An arginine projects from a helix in the middle of the site, offering both a positive charge and a long stem to pack against. It belongs to the target, a family IA, variant 3 HAD hydrolase from Succinatimonas, here paired with a 79-residue minibinder. All structures and binding effects described are computed, and none is measured in a laboratory.

Target sequence: MHFTQGRRDLIDTEKFSLFKHEIKAVVFDIDGTLADTIGQIIECTRLTFSHHSLPIPPQADIQSIIGKKLLEGLTSLLPQDKKSLGEAVTATYRSFYAADEKLRQNILFNGVNELFTLLKNKNYKIGIASGKSTAGINRTLEETGLDVFVDAVCSGDEVPSKPDKAMMLTVAERLFLEPHELLGVGDAGMDIEMYHNAGSHSCAVESGVWSGDGFKVLKPEITVPDVSHLIKLFS

Starting binder: NSADDARWRSRLERALALLREAQRPGVSEAEYEIKLADGSEILYDLESSVPRMPRDLQETWRALRAEASRMLMESPFRR

This is the structural model for those sequences.
């Protein structure tokens, strides 16, 4: 049963007010949260599996690995008897990504720049917790102009994959904050689980892979359609 | 400046070496794909610098980019 958007916004405002005073930083995922890249990841994955003459994974299965380390995620999509192809398949994905400008475009969701400007003006720290490689995160932040706002990053290269708490804890350490002072913002179940495993507050966005049915057991503290809805909450 | 030119040339030489090694007889599928990806990523990382490179390095970059694309589309392991 879905509430009207107006009623959902009222409920989320009340929930947020319970812990807003603890928040000193907001920590974001990239793909599906800040950047509208889910379709490009799906297409790159389909090209990769076609290149190797492998069955194309269903879209839902591809979406389920977005946010994991690339090798781990792509290997999980392989048939059981083909798991040994993981490194070759991952390399092919990297090759298609490197070769095709259309697969590399990082289009920010509406309101990201306004939100980041607001957060900095209110003296919040901004962190990135992403399964992308360190180089991938740096490229994305530079290409989108977000690098000037970001105070700390933790990449998939540095720590165990989401939903392990290590990524969120590393961001907290780099910000010189406690985990409970962080609001995690993500579009996938593994994001929400990571935030809770770390003892951080959680916000789900519906702009990426988020599915109410798929995430109902994780119970993010607040849910918004996309990050632009945080502008009102932090105003 | 000449320090930037030396760094760009060194990276292009590394990319070339990777592409050549991927094409050696007897290469495994994994080695082919990994070396192609590594070389392709060097070329991608350099892309924003290409307008600032000396002309010979720009031409080298374009040739390697074209070779990497051909290797991907014409892979001996693609069906």
């Amino acid at each position: 049963m879905h509430f009207t958007q107006g009623r959902r916004d009222l409920i989320d405002t009340e929930k947020f007010s319970l812990f807003k005073h603890e928040i000193k930083a907001v920590v974001f995922d990239i793909d599906g949260t800040l950047a509208d890249t889910i379709g490009q990841i799906i297409e790159c994955t389909r090209l990769t599996f076609s290149h190797h003459s492998l069955p194309i994974p269903p879209q839902a299965d591809i979406q389920s690995i977005i946010g994991k380390k690339l090798l781990e995620g792509l290997t999980s999509l392989l048939p059981q008897d083909k798991k040994s192809l993981g490194e070759a398949v991952t390399a092919t994905y990297r090759s298609f990504y490197a070769a095709d400008e259309k697969l590399r475009q990082n289009i920010l969701f509406n309101g990201v720049n306004e939100l980041f400007t607001l957060l900095k003006n209110k003296n919040y720290k901004i962190g990135i917790a992403s399964g992308k490689s360190t180089a991938g995160i740096n490229r994305t932040l530079e290409e989108t102009g977000l690098d000037v706002f970001v105070d700390a990053v933790c990449s998939g290269d540095e720590v165990p994959s989401k939903p392990d708490k290590a990524m969120m804890l590393t961001v907290a350490e780099r910000l010189f904050l406690e985990p409970h002072e962080l609001l995690g913002v993500g579009d996938a179940g593994m994001d929400i689980e990571m935030y809770h495993n770390a003892g951080s507050h959680s916000c789900a966005v519906e702009s990426g892979v988020w599915s109410g049915d798929g995430f109902k057991v994780l119970k993010p503290e607040i849910t918004v359609p996309d990050v632009s809805h945080l502008i009102k909450l932090f105003s | 400046n000449s320090a930037d030119d030396a760094r760009w040339r060194s990276r292009l030489e590394r990319a070339l070496a990777l592409l050549r090694e991927a094409q050696r007889p007897g290469v495994s599928e994994a080695e082919y794909e990994i070396k192609l990806a590594d070389g392709s990523e060097i070329l991608y990382d350099l892309e924003s610098s290409v307008p600032r490179m000396p002309r010979d390095l720009q031409e080298t970059w374009r040739a390697l980019r074209a070779e990497a694309s051909r290797m991907l589309m014409e892979s001996p392991f693609r069906r």

The binder's second helix supplies most of the contacts, including those to this arginine, target R94, while its third helix and the loop beyond supply the rest. Each mutant is made from the current lead, initially the starting design, and compared with it.

L36N replaces a second-helix leucine that grazes target S95. Its predicted effect is to weaken binding greatly, and no reliable complex emerges. So faint a contact hardly explains this; the leucine may instead support the binder's own fold, which polar asparagine would do poorly.

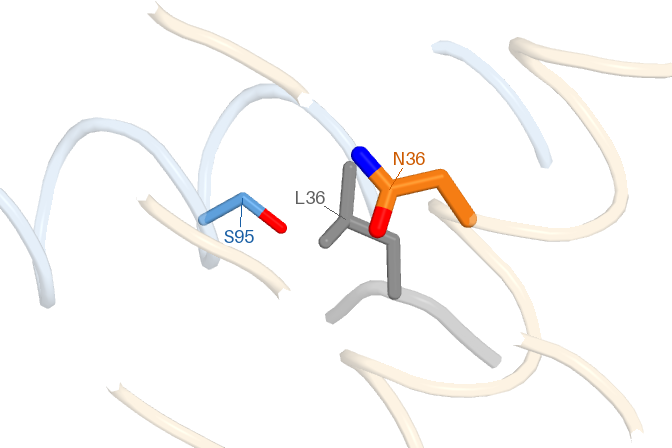
L36N beside target S95, with the old side chain gray, the new one orange and target residues blue. In every panel, a dashed line is a polar contact in that particular model; the discussion ignores those that don't recur across predictions.

S75L changes a loop serine that brushes target H51. On the target, the computed result is a probable severe impairment, with the binder's placement uncertain. The contacts offer little explanation, though leucine may be too bulky for the loop.

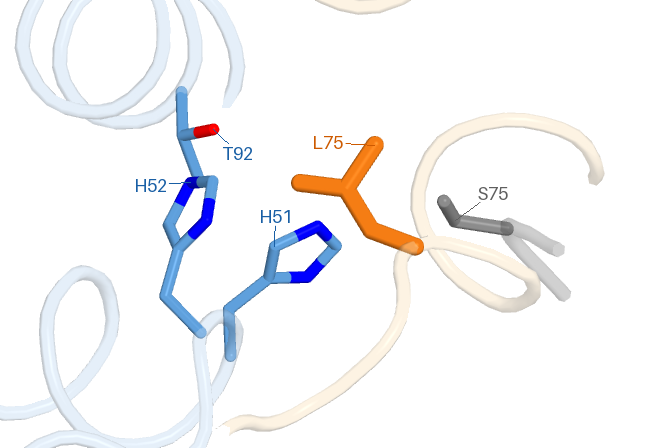
S75L laid onto the earlier pose, with target H51, H52 and T92.

E41Q alters a second-helix glutamate that lies against target R94 and forms a salt bridge with it. The mutation is predicted to be very unfavorable, leaving no trustworthy pose. Glutamine keeps the shape but not the charge, which suggests that the ion pair matters.

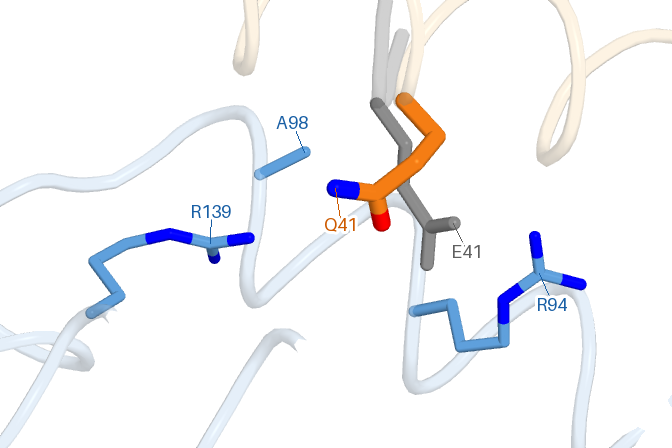
E41Q with target R94, A98 and R139.

E33R affects a second-helix glutamate that hydrogen bonds to target H51 and T92 and rests on H52 and A88. Modelled binding seems far weaker than for the current lead, and the binder finds no settled position. A long, positive side chain probably fits poorly beside these histidines.

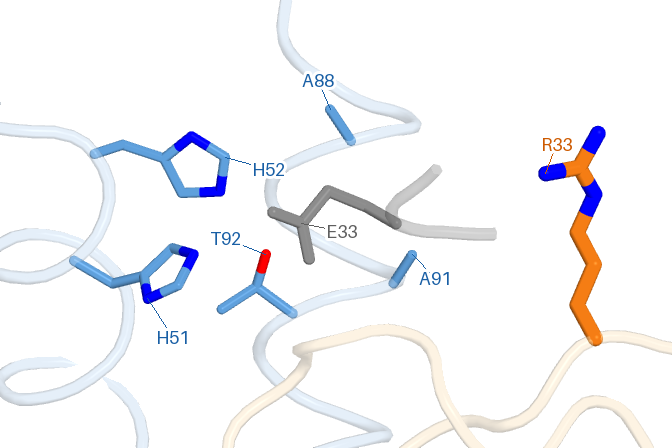
E33R laid onto the earlier pose, with target H51, H52, A88, A91 and T92.

A37V enlarges a second-helix alanine nestled against target A91 and R94. The expected effect is much weaker binding, without a dependable pose. The helices probably approach too closely here for a branched side chain, and valine also favors helices less than alanine does.

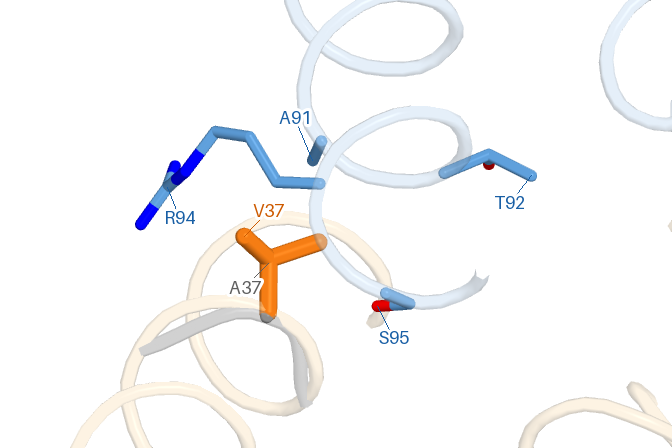
A37V laid onto the earlier pose, with target A91, T92, R94 and S95.

S48R replaces a second-helix serine that has no lasting contact with the target. The prediction is a probable improvement, and this mutant becomes the current lead. R48 forms a salt bridge with target E142, apparently reaching a charge too distant for serine. The gain comes even though binder E33 loses its packing on target H52, and binder R65 its packing on target A99.

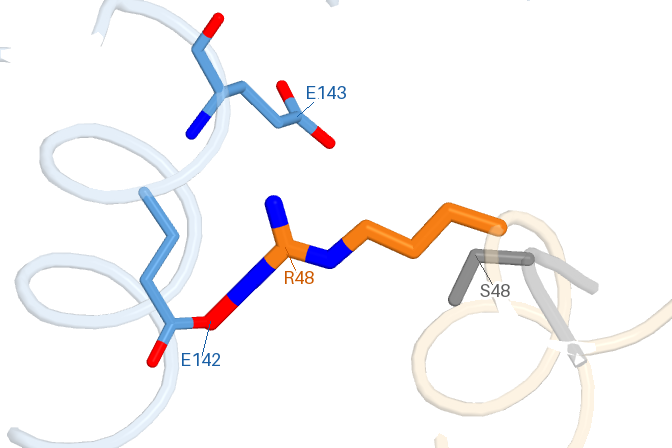
S48R with target E142 and E143.

R78M changes an arginine in the terminal loop that leans on target H51. It is computed to be strongly unfavorable, and the complex cannot be placed reliably. Methionine is also long and flexible, so the loss may reflect the missing guanidinium group, which can stack on a histidine ring or donate hydrogen bonds.

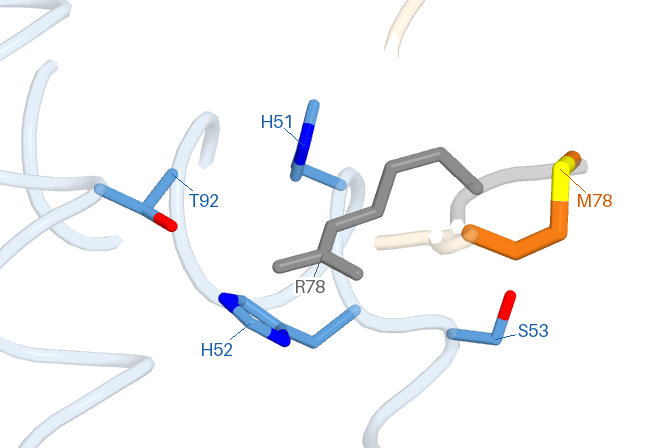
R78M laid onto the earlier pose, with target H51, H52, S53 and T92.

I34E puts a charge in place of a second-helix isoleucine that sits on target A91. Predicted binding seems about level with that of the current lead, which is retained. E34 only skims target A91 and R94, while the backbone of binder A37 gains a hydrogen bond to target S95. Either these changes offset each other or the isoleucine's packing contributes little.

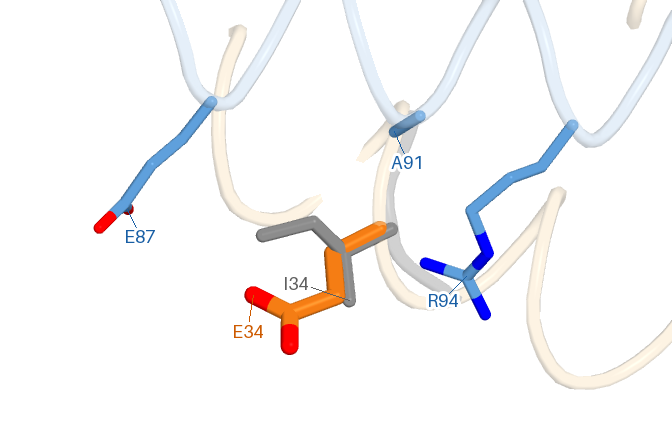
I34E with target E87, A91 and R94.

D38Y replaces a second-helix aspartate that is also salt-bridged to target R94. In the model, this sharply weakens binding and leaves the pose unresolved. Tyrosine can stack against arginine, but here that apparently cannot substitute for a compact negative charge.

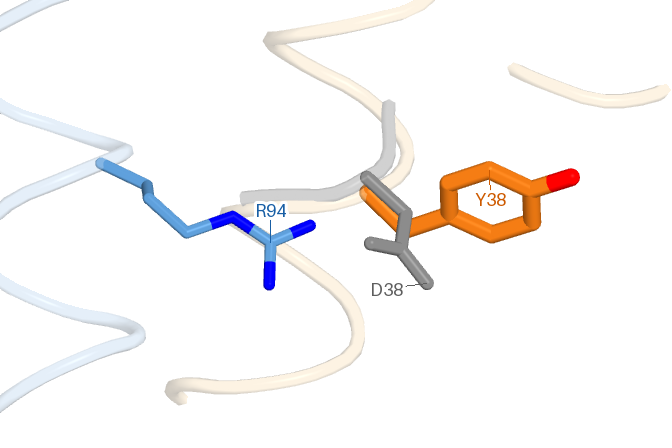
D38Y with target R94.

Y44F removes the hydroxyl from a second-helix tyrosine that lies among target A98, R104 and R139 and hydrogen bonds to E143. A major impairment is the likely computed result, with no convincing complex. Because the ring is preserved, the hydroxyl's bond to E143 is probably what is missed.

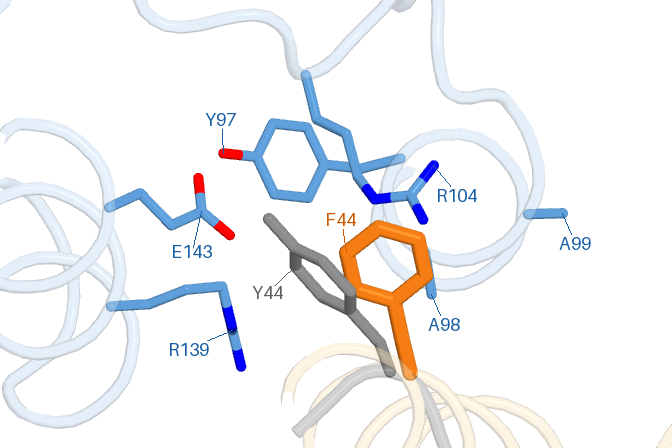
Y44F laid onto the earlier pose, with target Y97, A98, A99, R104, R139 and E143.

E41L returns to the glutamate that packs and pairs with target R94. The mutation is predicted to be highly unfavorable and yields no reliable pose. Leucine could cover the arginine's stem, but like glutamine it is neutral, so both mutants point to a need for negative charge.

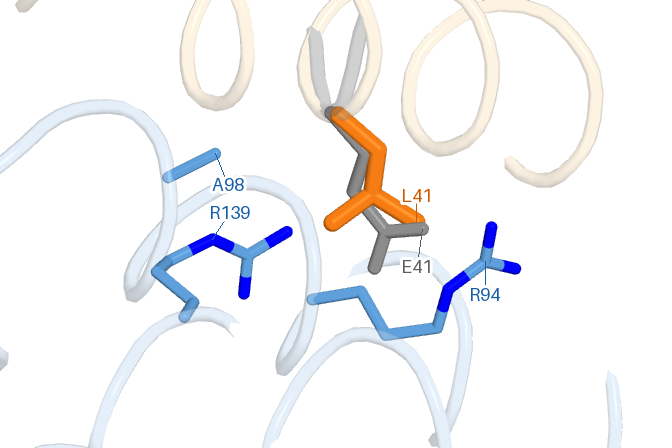
E41L laid onto the earlier pose, with target R94, A98 and R139.

D45G removes the side chain of a second-helix aspartate that forms a salt bridge with target R139. Modelled binding seems far below that of the current lead, with the binding mode uncertain. Glycine both abolishes the ion pair and tends to loosen helices, and this mutant cannot separate the two effects.

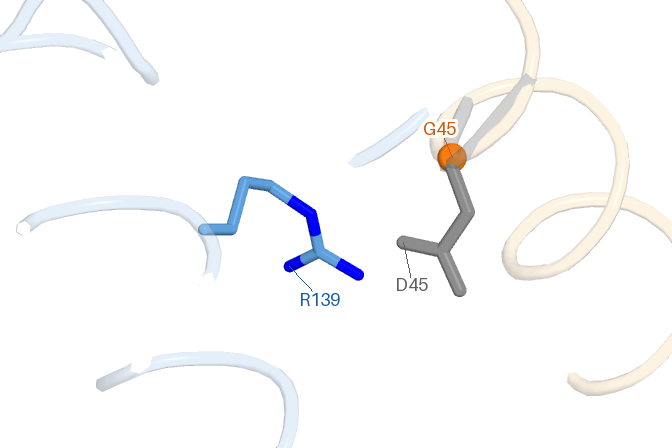
D45G laid onto the earlier pose, with target R139.

R78H gives a shorter, aromatic side chain to the loop position resting on target H51. Its expected effect is to weaken binding considerably. The binder shifts, H78 lies against target R94 instead, and binder R48 loses its salt bridge with target E142. Taken with R78M, this suggests that arginine's combination of reach and polar tip helps hold the original arrangement.

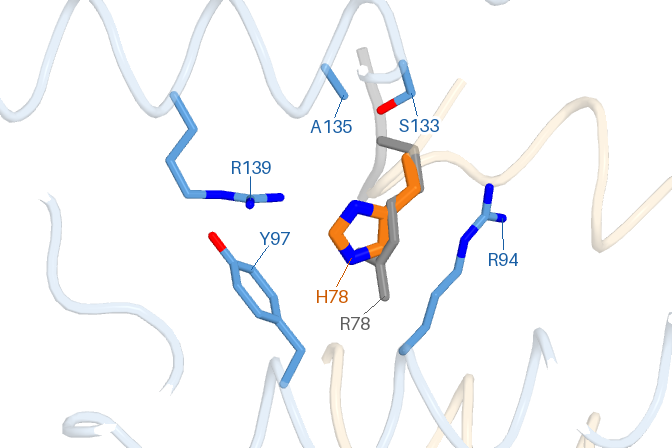
R78H with the old binder laid onto the new pose, showing target R94, Y97, S133, A135 and R139.

R48E reverses the charge of the binder arginine paired with target E142. The calculation indicates a probable impairment, so R48 stays. E48 makes no persistent contact, as might be expected of a carboxylate facing target E142 and E143. Serine, arginine and glutamate together suggest a preference for positive charge here.

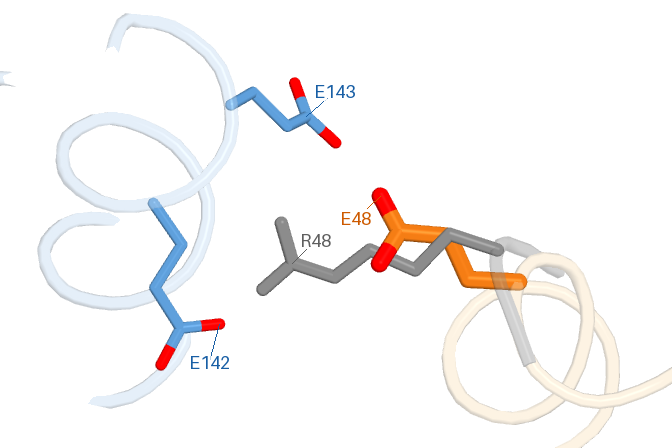
R48E with target E142 and E143.

E33Y replaces the glutamate that, in the current lead, touches target A88 and hydrogen bonds to T92. It is predicted to be favorable, and the mutant, which keeps R48, becomes the current lead. Y33 gives up the bond to T92 but hydrogen bonds to target H51 and packs against H51, H52 and A88. Since arginine fares badly here, the benefit probably comes from a flat, neutral ring with a polar tip rather than from size alone.

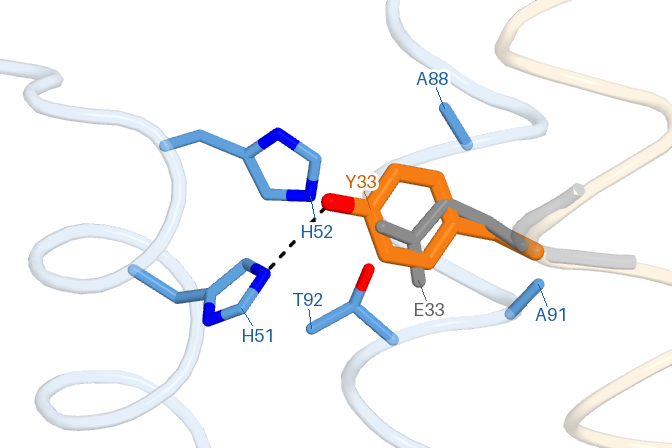
E33Y with target H51, H52, A88, A91 and T92.

R65I changes a third-helix arginine that hydrogen bonds to the backbone of target A98 and A99, close to the like charge of target R104. Computed binding seems much weaker than for the current lead, and no credible pose remains. Isoleucine removes the possible repulsion but cannot make those hydrogen bonds, which appear to matter more.

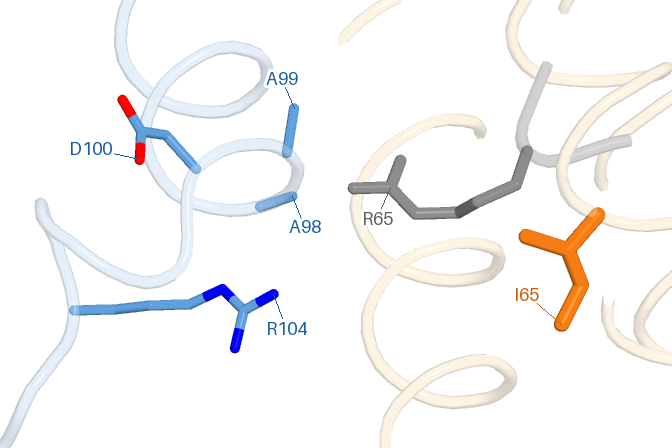
R65I laid onto the earlier pose, with target A98, A99, D100 and R104.

The best design overall carries S48R and E33Y. It is predicted to bind far better than the starting design, and its interface is modelled with confidence.

Final binder: NSADDARWRSRLERALALLREAQRPGVSEAEYYIKLADGSEILYDLERSVPRMPRDLQETWRALRAEASRMLMESPFRR

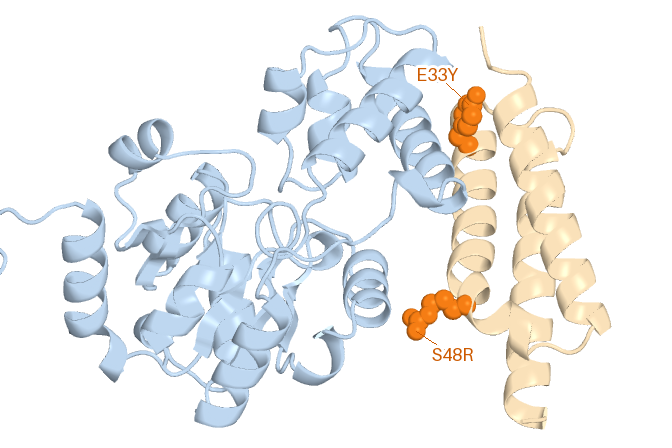
The final complex, with the target pale blue, the binder pale orange and the side chains that differ from the start as orange spheres.

Against this target, the predictions favor an acidic second helix, with binder D38 and E41 paired to target R94 and binder D45 to target R139. Along that helix they favor a small residue at 37, a tyrosine at 44 whose hydroxyl reaches target E143, and another at 33 against target H51 and H52. Arginine is preferred at 65, facing the target backbone, and at 78, beside H51. It is also preferred at 48, although its salt bridge to target E142 is not among the final model's contacts and is therefore less certain. Binder E47 pairs with target R104, and binder L72 packs on target H51, S95 and F96, but neither is tested by mutation.

Position 34 tolerates glutamate, whereas L36 and S75 seem best kept despite their slight contacts. The changes the predictions disfavor are neutralizing the partners of R94 and R139, adding bulk at 37 or 75, removing the hydroxyl at 44 or the arginines at 65 and 78, and placing a positive charge at 33 or a negative one at 48.